Substitutions in a minibinder against the RGS domain of a Dictyostelium kinase

The target was the RGS domain of RGS domain-containing serine/threonine-protein kinase A from Dictyostelium discoideum.

Target sequence: KFIETITDPTTLNSFRSFMENTQSNENLEFFLEVKRFNTIQDQVLLKHTCDDIWRRFFDDLAVTQLCVESSLKKLINNRRENPTHSMFNEVLDLLLDDIVCDAFRNYISSPFNPEWK

Starting binder sequence: SILAKILEAYEAGDIEDMIMYLAIAAVFLPADDESREEFRELFDRIVDASSFDDDQIDELADIYAEIERYADRGGDYDPDDYREYFRRRR

In silico complex, binder last:
């Protein structure tokens, strides 16, 4: 169910709408952006995408700033000079509960899910 | 961690939650080799130890295709290719 939801643009947009309705959409957007980031092999594009992720989710002025401790933000900031596909792992682990235990389970049981019965 | 949630659901006999956690891990698990190997080892142990109905097999085939797609760096994999593998374990 989860993989189908993420793969199909229509169901992904339904899940996005659910997350926006519950004021948690920045977590889903971060996961999706990191998933895309992990597919990038070109180091110039990887660095550019890394800096976009920082500006969108971590910068103090970011509109969709994640709730992460300053020590973790500093760690991510230090990694930006030589980005790797593992650089966000600690943040991903921290946020998995919002996606795994609460958000997606609640989405399945919600009117936002087109398969809801 | 997501691996701990998988084990917790497995030990509680909550197969639907276990499969959901496996799917999320397949999509979002960190890319380092040790994390992927630990997940693959856990996945194989659970599949070997469990019996699944047709709907569960369909979900496991999707999960397996995602695991292989990630290992091959985004190759095209069809879950139908894996459904026979899981049916033989039934």
């Amino acid at each position: 169910k989860f993989i189908e939801t993420i793969t199909d643009p229509t169901t992904l947009n339904s899940f996005r709408s659910f997350m926006e309705n519950t004021q948690s959409n920045e977590n889903l957007e971060f996961f999706l952006e990191v998933k895309r980031f992990n597919t990038i092999q070109d180091q110039v594009l990887l660095k550019h995408t890394c800096d976009d992720i920082w500006r969108r989710f971590f910068d103090d002025l970011a509109v969709t700033q994640l709730c992460v401790e300053s020590s973790l933000k500093k760690l991510i900031n230090n990694r930006r000079e030589n980005p790797t596909h593992s650089m966000f792992n600690e943040v991903l682990d921290l946020l998995l509960d919002d996606i795994v235990c609460d958000a997606f389970r609640n989405y399945i049981s919600s009117p936002f899910n087109p398969e809801w019965k | 961690s997501i691996l701990a949630k998988i084990l917790e659901a497995y030990e509680a006999g909550d197969i639907e939650d276990m499969i959901m956690y496996l799917a999320i891990a397949a999509v979002f698990l960190p890319a380092d080799d040790e994390s992927r190997e630990e997940f693959r080892e856990l996945f194989d142990r659970i599949v070997d130890a469990s019996s699944f109905d047709d709907d569960q097999i369909d979900e496991l085939a999707d999960i397996y295709a995602e695991i292989e797609r990630y290992a091959d760096r985004g190759g095209d994999y069809d879950p139908d290719d894996y459904r026979e593998y899981f049916r033989r374990r039934r």

All structures and effects on binding described here came from computation, and none was measured.

Step 1 made the binder substitutions I24A and V27L in helix 2 and E59D in helix 4. I24 had rested against target F2 and L96, V27 against F2, I3 and K35, and E59 had grazed K1. The result was a better predicted binder and became the best design so far. L27 added target I6, D59 formed a salt bridge with K1, and A24 made only light contact. Longer hydrophobic reach and the charge pair may have outweighed the lost packing.

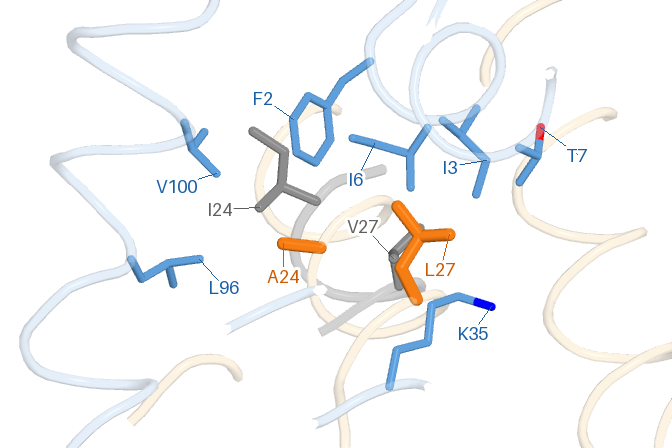
V27L and I24A near target F2, I3, I6 and L96, with old side chains gray, new ones orange and target residues blue. The close-ups each come from a single predicted structure, whose polar contacts are dashed; the text follows the consensus of the predictions, so the two can differ.

Step 2 paired A23E, where alanine had contacted target I3, with S51T, in a loop off the interface. The rank was essentially unchanged, and neither was kept. E23 hydrogen-bonded to the backbone of target K1, F2 and I3, a gain perhaps offset by the cost of removing water from its carboxylate.

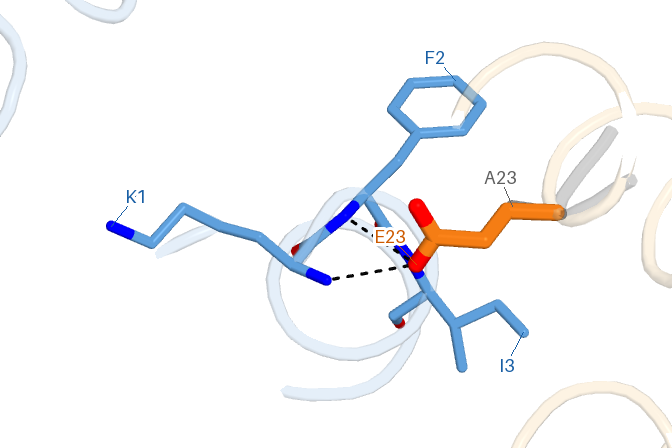
A23E beside target K1, F2 and I3.

Step 3 combined D17N, M20L, A23E and R45E. D17 had formed a salt bridge with target R105, M20 had touched V100 and R105, A23 had touched I3, and R45 had no stable partner. The set was predicted to be helpful and was retained. N17 hydrogen-bonded to target R105, L20 lay against F2, C101, F104 and R105, and E23 again engaged the backbone. Since A23E had shown no benefit earlier, the gain probably required another substitution, plausibly M20L.

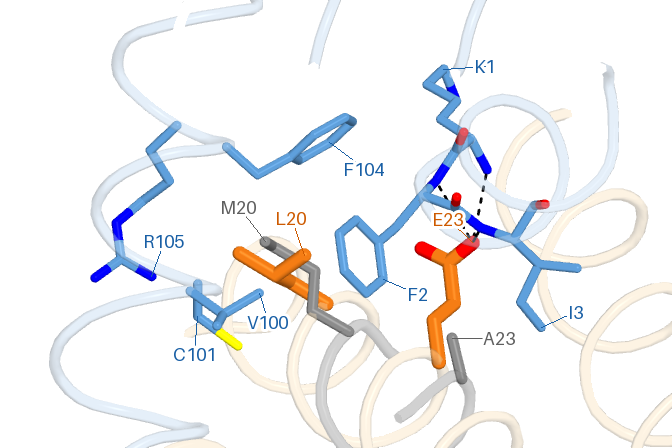
M20L and A23E with target K1, F2, I3, F104 and R105.

Step 4 introduced I63V in helix 4, where isoleucine had brushed target I3, and R73P in a loop, where arginine had hydrogen-bonded to target Q41. The design ranked slightly higher and was carried forward. V63 remained marginal and P73 made no stable contact, leaving the small gain without a clear explanation.

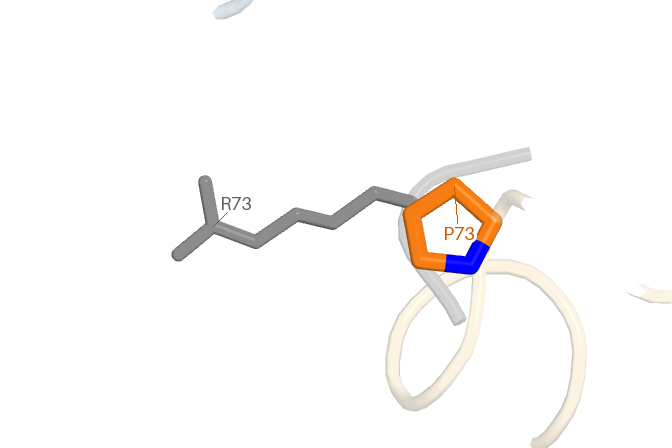
R73P, with the old binder overlaid on the new pose.

Step 5 tested L20Y and A24V. L20 had contacted target F2, V100 and F104, while A24 had grazed F2, L96 and V100. The pair was probably inferior by the score and was dropped. Y20 hydrogen-bonded to the target backbone and V24 met F2 and V100, but binder K5 lost its salt bridge to target D97. The added bulk may have disturbed the fit.

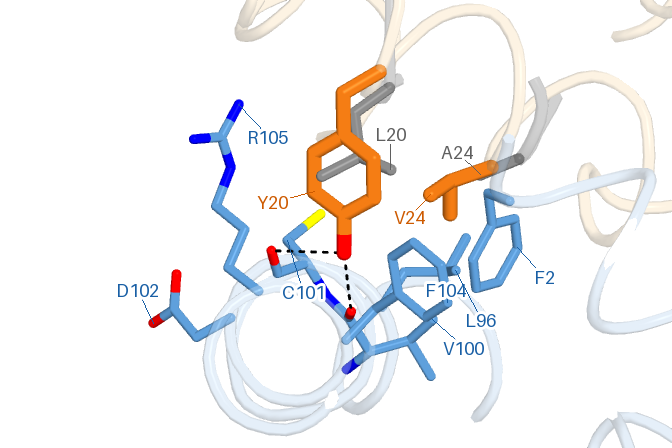
L20Y and A24V near target F2, V100, C101 and F104.

Step 6 made A31S and E45R, at positions lacking stable target contacts. They were predicted to be harmless but offered no gain and were not kept. S31 reached target H85 and the N38 backbone, although its hydrogen bond may merely have replaced one to water.

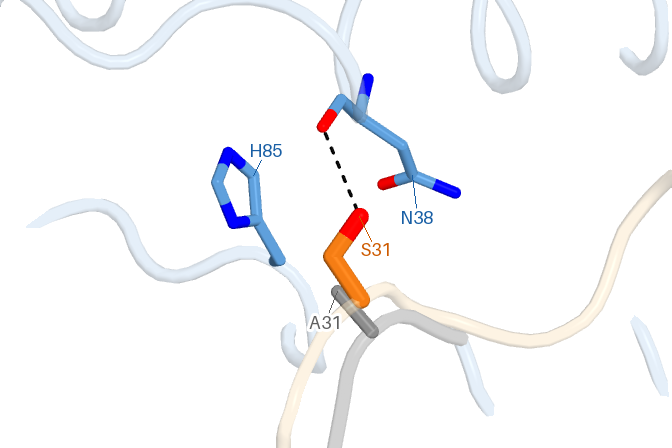
A31S beside target N38 and H85.

Step 7 brought in L7E, A25G and Y85E, likewise at positions without stable target contacts. The combination was computed to be favorable and was adopted. G25 just reached target L96, and binder K5 switched its salt bridge from target D97 to D98. Neither glutamate engaged the target, suggesting an indirect effect.

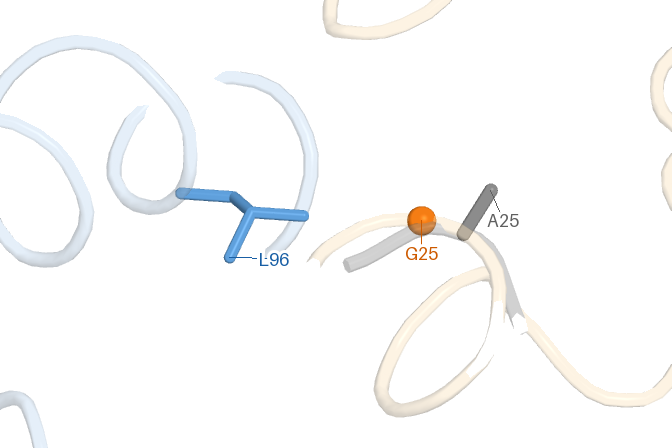
A25G near target L96.

Step 8 comprised S1D, N17Q and F28I. S1 had brushed target D93 and D97, N17 had hydrogen-bonded to R105, and F28 had spanned F2, I6, F31, L32, K35 and L96. This design ranked higher and became the best design so far. In a shifted pose, I28 met target F31, K35 and L92, and its backbone bonded to N38. The D1 backbone bonded to target D93, Q17 added C101, and binder E16 paired with R105. A smaller residue at 28 may have let helix 2 settle differently, though no substitution was isolated.

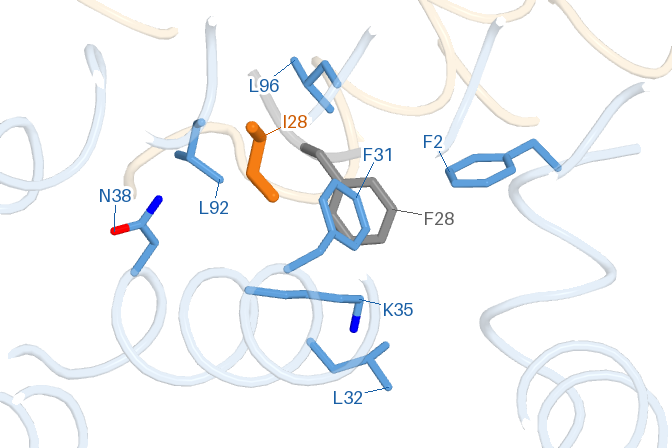
F28I among target F2, F31, K35, N38 and L92.

Step 9 tried K5E, I28Y and D59R. K5 had engaged target D93 and D97, I28 had packed against F31, K35 and L92, and D59 had bonded to the K1 backbone. The result was a far poorer predicted binder and was discarded. E5 now faced the like charge of target D97, and R59 lay against K1 without the hydrogen bond. Both charge reversals were plausible causes, and the larger tyrosine may have contributed.

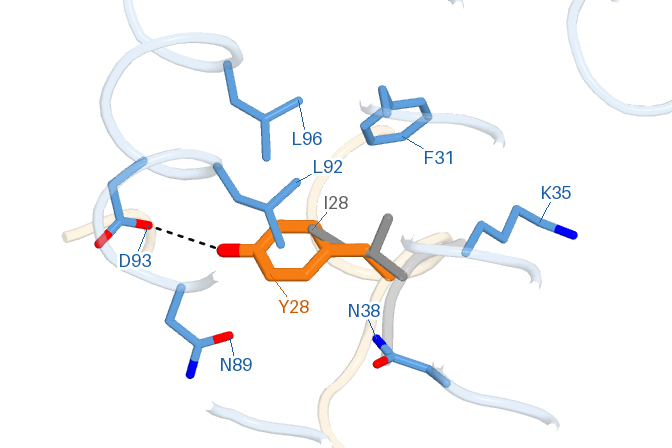
I28Y near target F31, L92, D93 and L96.

Step 10 applied Y21H, L27Y and I28L. Y21 had contacted target D97 and C101, L27 had covered F2, I3, I6, F31 and K35, and I28 had met F31, K35 and L92. The design ranked far lower and was rejected. H21 preserved the hydrogen bond to target D97 and L28 kept the isoleucine's partners, but Y27 lost F2 and I3. Its large, polar-tipped ring may have suited this hydrophobic patch poorly.

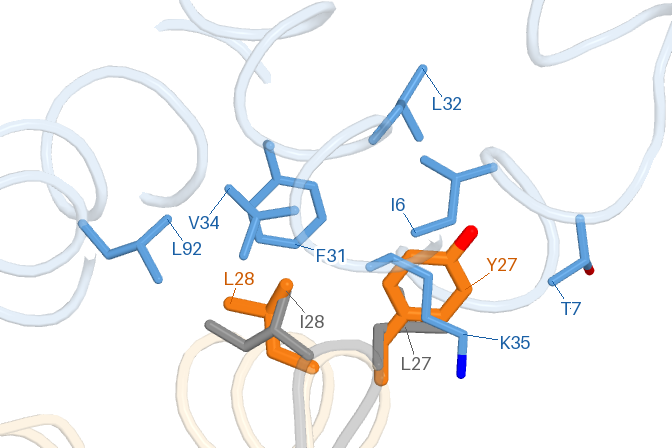
L27Y and I28L with target I6, F31, K35 and L92.

Step 11 joined A24L, P30V and D59R. A24 had sat against target F2 and F31, P30 against H85, and D59 had bonded to K1. These were computed to be highly unfavorable and were dropped. No reliable binding pose emerged, so crowding at position 24 or repulsion near target K1 remained conjecture.

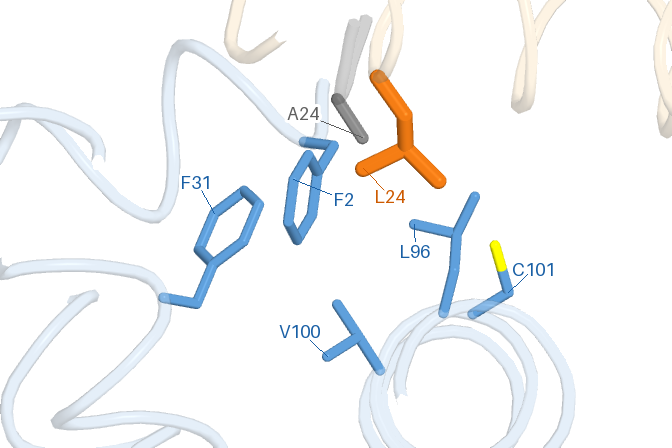
A24L near target F2, F31, L96 and V100.

Step 12 made E16D, Q17N, I28F and R36Y. E16 and Q17 had both engaged target R105, I28 had contacted F31, K35, N38 and L92, and R36 had no stable partner. The set was predicted to be harmful and was not retained. The shorter D16 lost its salt bridge, and F28 gained target F2 but gave up L92 and N38. Either change could have mattered.

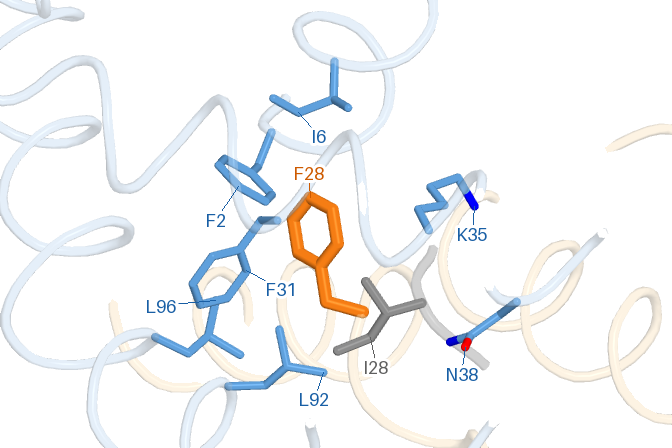
I28F among target F2, F31, K35, N38 and L92.

Step 13 examined E16W and L20I. E16 had paired with target R105, and L20 had rested on V100, F104 and R105. The variant was far inferior by the score and was set aside. W16 touched target K1 and R105 but could form no salt bridge, while I20 traded R105 for F2. Tryptophan's bulk or isoleucine's branching near the backbone may have unsettled helix 2.

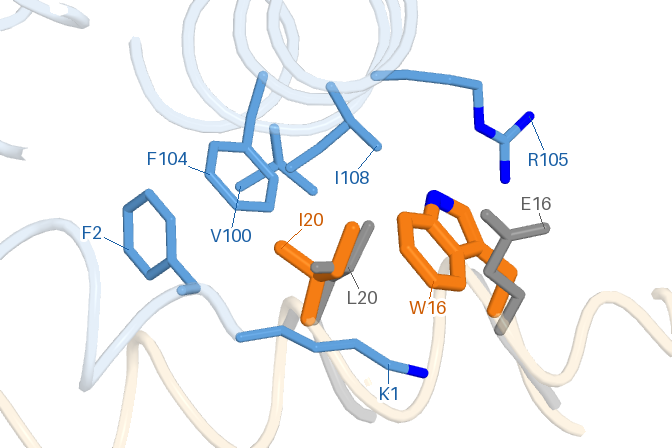
L20I and E16W near target K1, F2, F104 and R105.

Step 14 introduced L20H, E23M, V63L and Y70Q. L20 had contacted target V100, F104 and R105, E23 had bonded to the K1–I3 backbone, V63 had grazed I3, and Y70 had touched T39. The design ranked far lower and was discarded. It could not be placed reliably on the target, possibly because methionine could not replace the glutamate's hydrogen bonds and histidine added polarity at a largely nonpolar site.

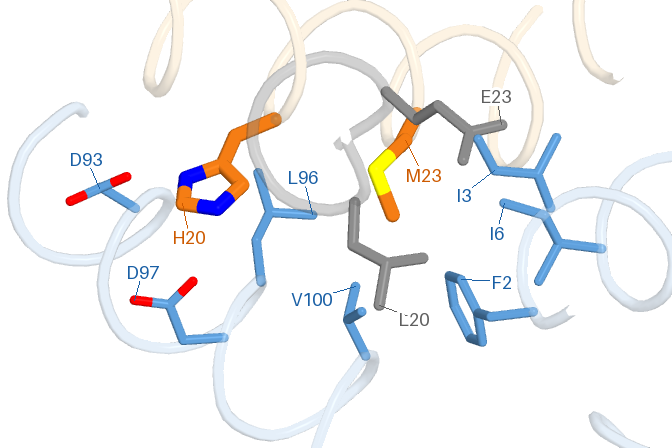
E23M and L20H with target F2, I3, L96 and V100.

Step 15 combined E16D, L27F and P30L. E16 had paired with target R105, L27 had covered F2, I3, I6, F31 and K35, and P30 had touched H85. The rank barely moved, and the best design so far stood. D16 and L30 made no stable contacts, while F27 lay against target F31, V34, K35, N38 and L92. This alternative packing may have compensated, and the E16 salt bridge appeared dispensable here.

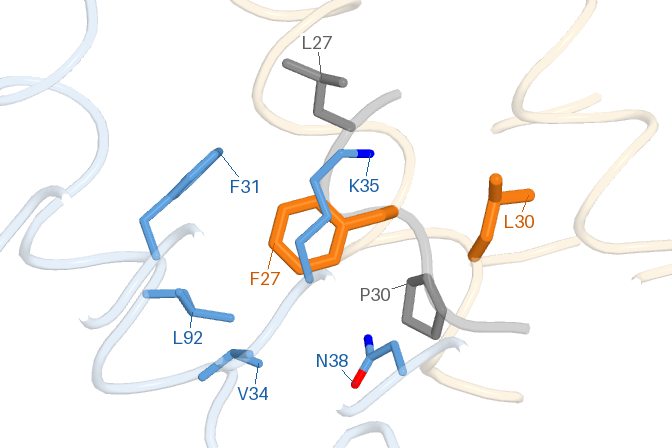
L27F and P30L near target F31, V34, K35, N38 and L92, with the old binder overlaid on the new pose.

Step 16 tested L20F, E23F, L27D and I28Y, along the helix face that had contacted target F104, F2, I3 and F31. The set was predicted to be very harmful and was rejected. The pose was uncertain, but a charge at hydrophobic position 27 and three added rings could plausibly have disrupted packing.

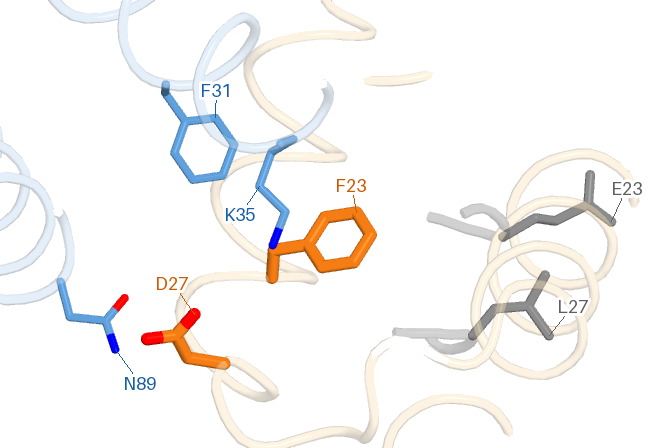
L27D and E23F with target F31, K35 and N89.

Step 17 made Q17N, I28F, A31G and S51T. Q17 had contacted target C101 and R105, I28 had met F31, K35, N38 and L92, A31 had brushed N38, Q41 and H85, and S51 had no stable partner. This poorer predicted binder was not kept. G31 gained a backbone hydrogen bond with target H85, but N17 lost C101 and F28 lost N38 and L92. The resemblance to step 12 implicated Q17N, I28F or both.

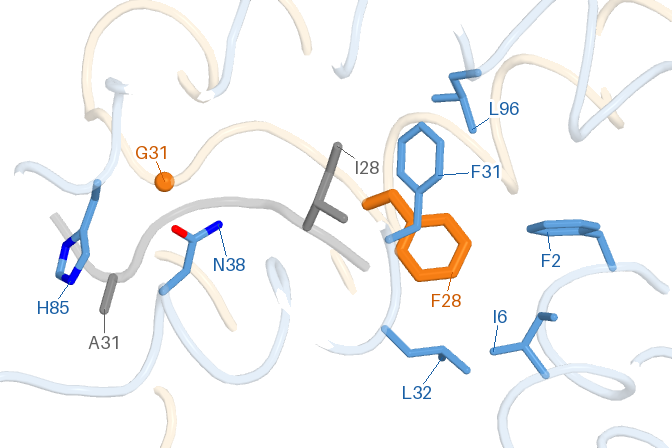
I28F and A31G near target F31, N38, H85 and L96.

Step 18 comprised L20Q, L27Y, L29Y and D59W. L20 and L27 had covered the patches around target F104 and I6, L29 had grazed N38, and D59 had bonded to K1. The combination was computed to be strongly unfavorable and was dropped. Without a trustworthy pose, contacts could not explain it, although L27Y had also accompanied a large decline in step 10.

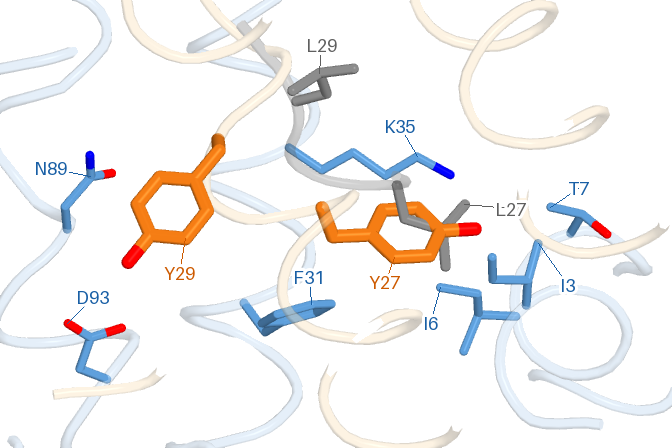
L27Y and L29Y with target I3, I6, F31 and K35.

The best design overall came from step 8 and included the substitutions of steps 1, 3, 4 and 7. It ranked far higher than the start, with a confidently predicted interface.

Final binder sequence: DILAKIEEAYEAGDIEQMILYLEAGALILPADDESREEFRELFDEIVDASSFDDDQIDDLADVYAEIERYADPGGDYDPDDYREEFRRRR

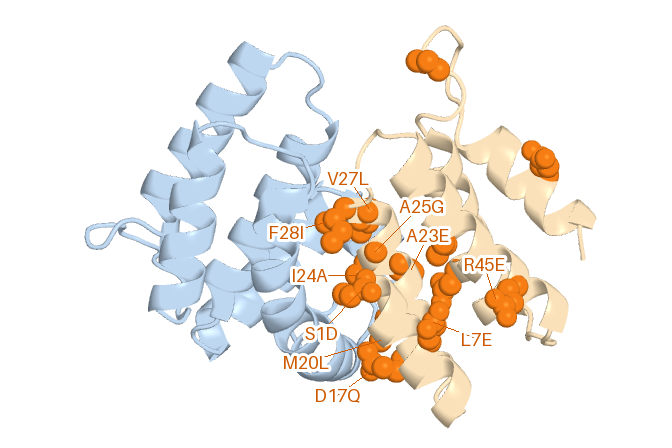
The final complex, with the target pale blue, the binder pale orange and side chains that differ from the start as orange spheres.

For this target, the predictions favored a binder helix with modestly sized hydrophobic side chains: leucine at 20 against target V100 and F104, alanine at 24 against F2 and F31, leucine at 27 against F2, I3, I6 and F31, and isoleucine at 28 against F31 and L92. Around these they favored polar partners, with binder E23 at the target's N-terminal backbone, D59 near K1, K5 and Y21 at D97, and E16 and Q17 at R105. They disfavored combinations that reversed the charge at 5 or 59, enlarged 24, replaced E23 with a nonpolar residue, put tyrosine or aspartate at 27, or placed an aromatic residue at 20 or 28. Phenylalanine at 27 was tolerated. Because substitutions were always made in groups, each positional preference remained an inference.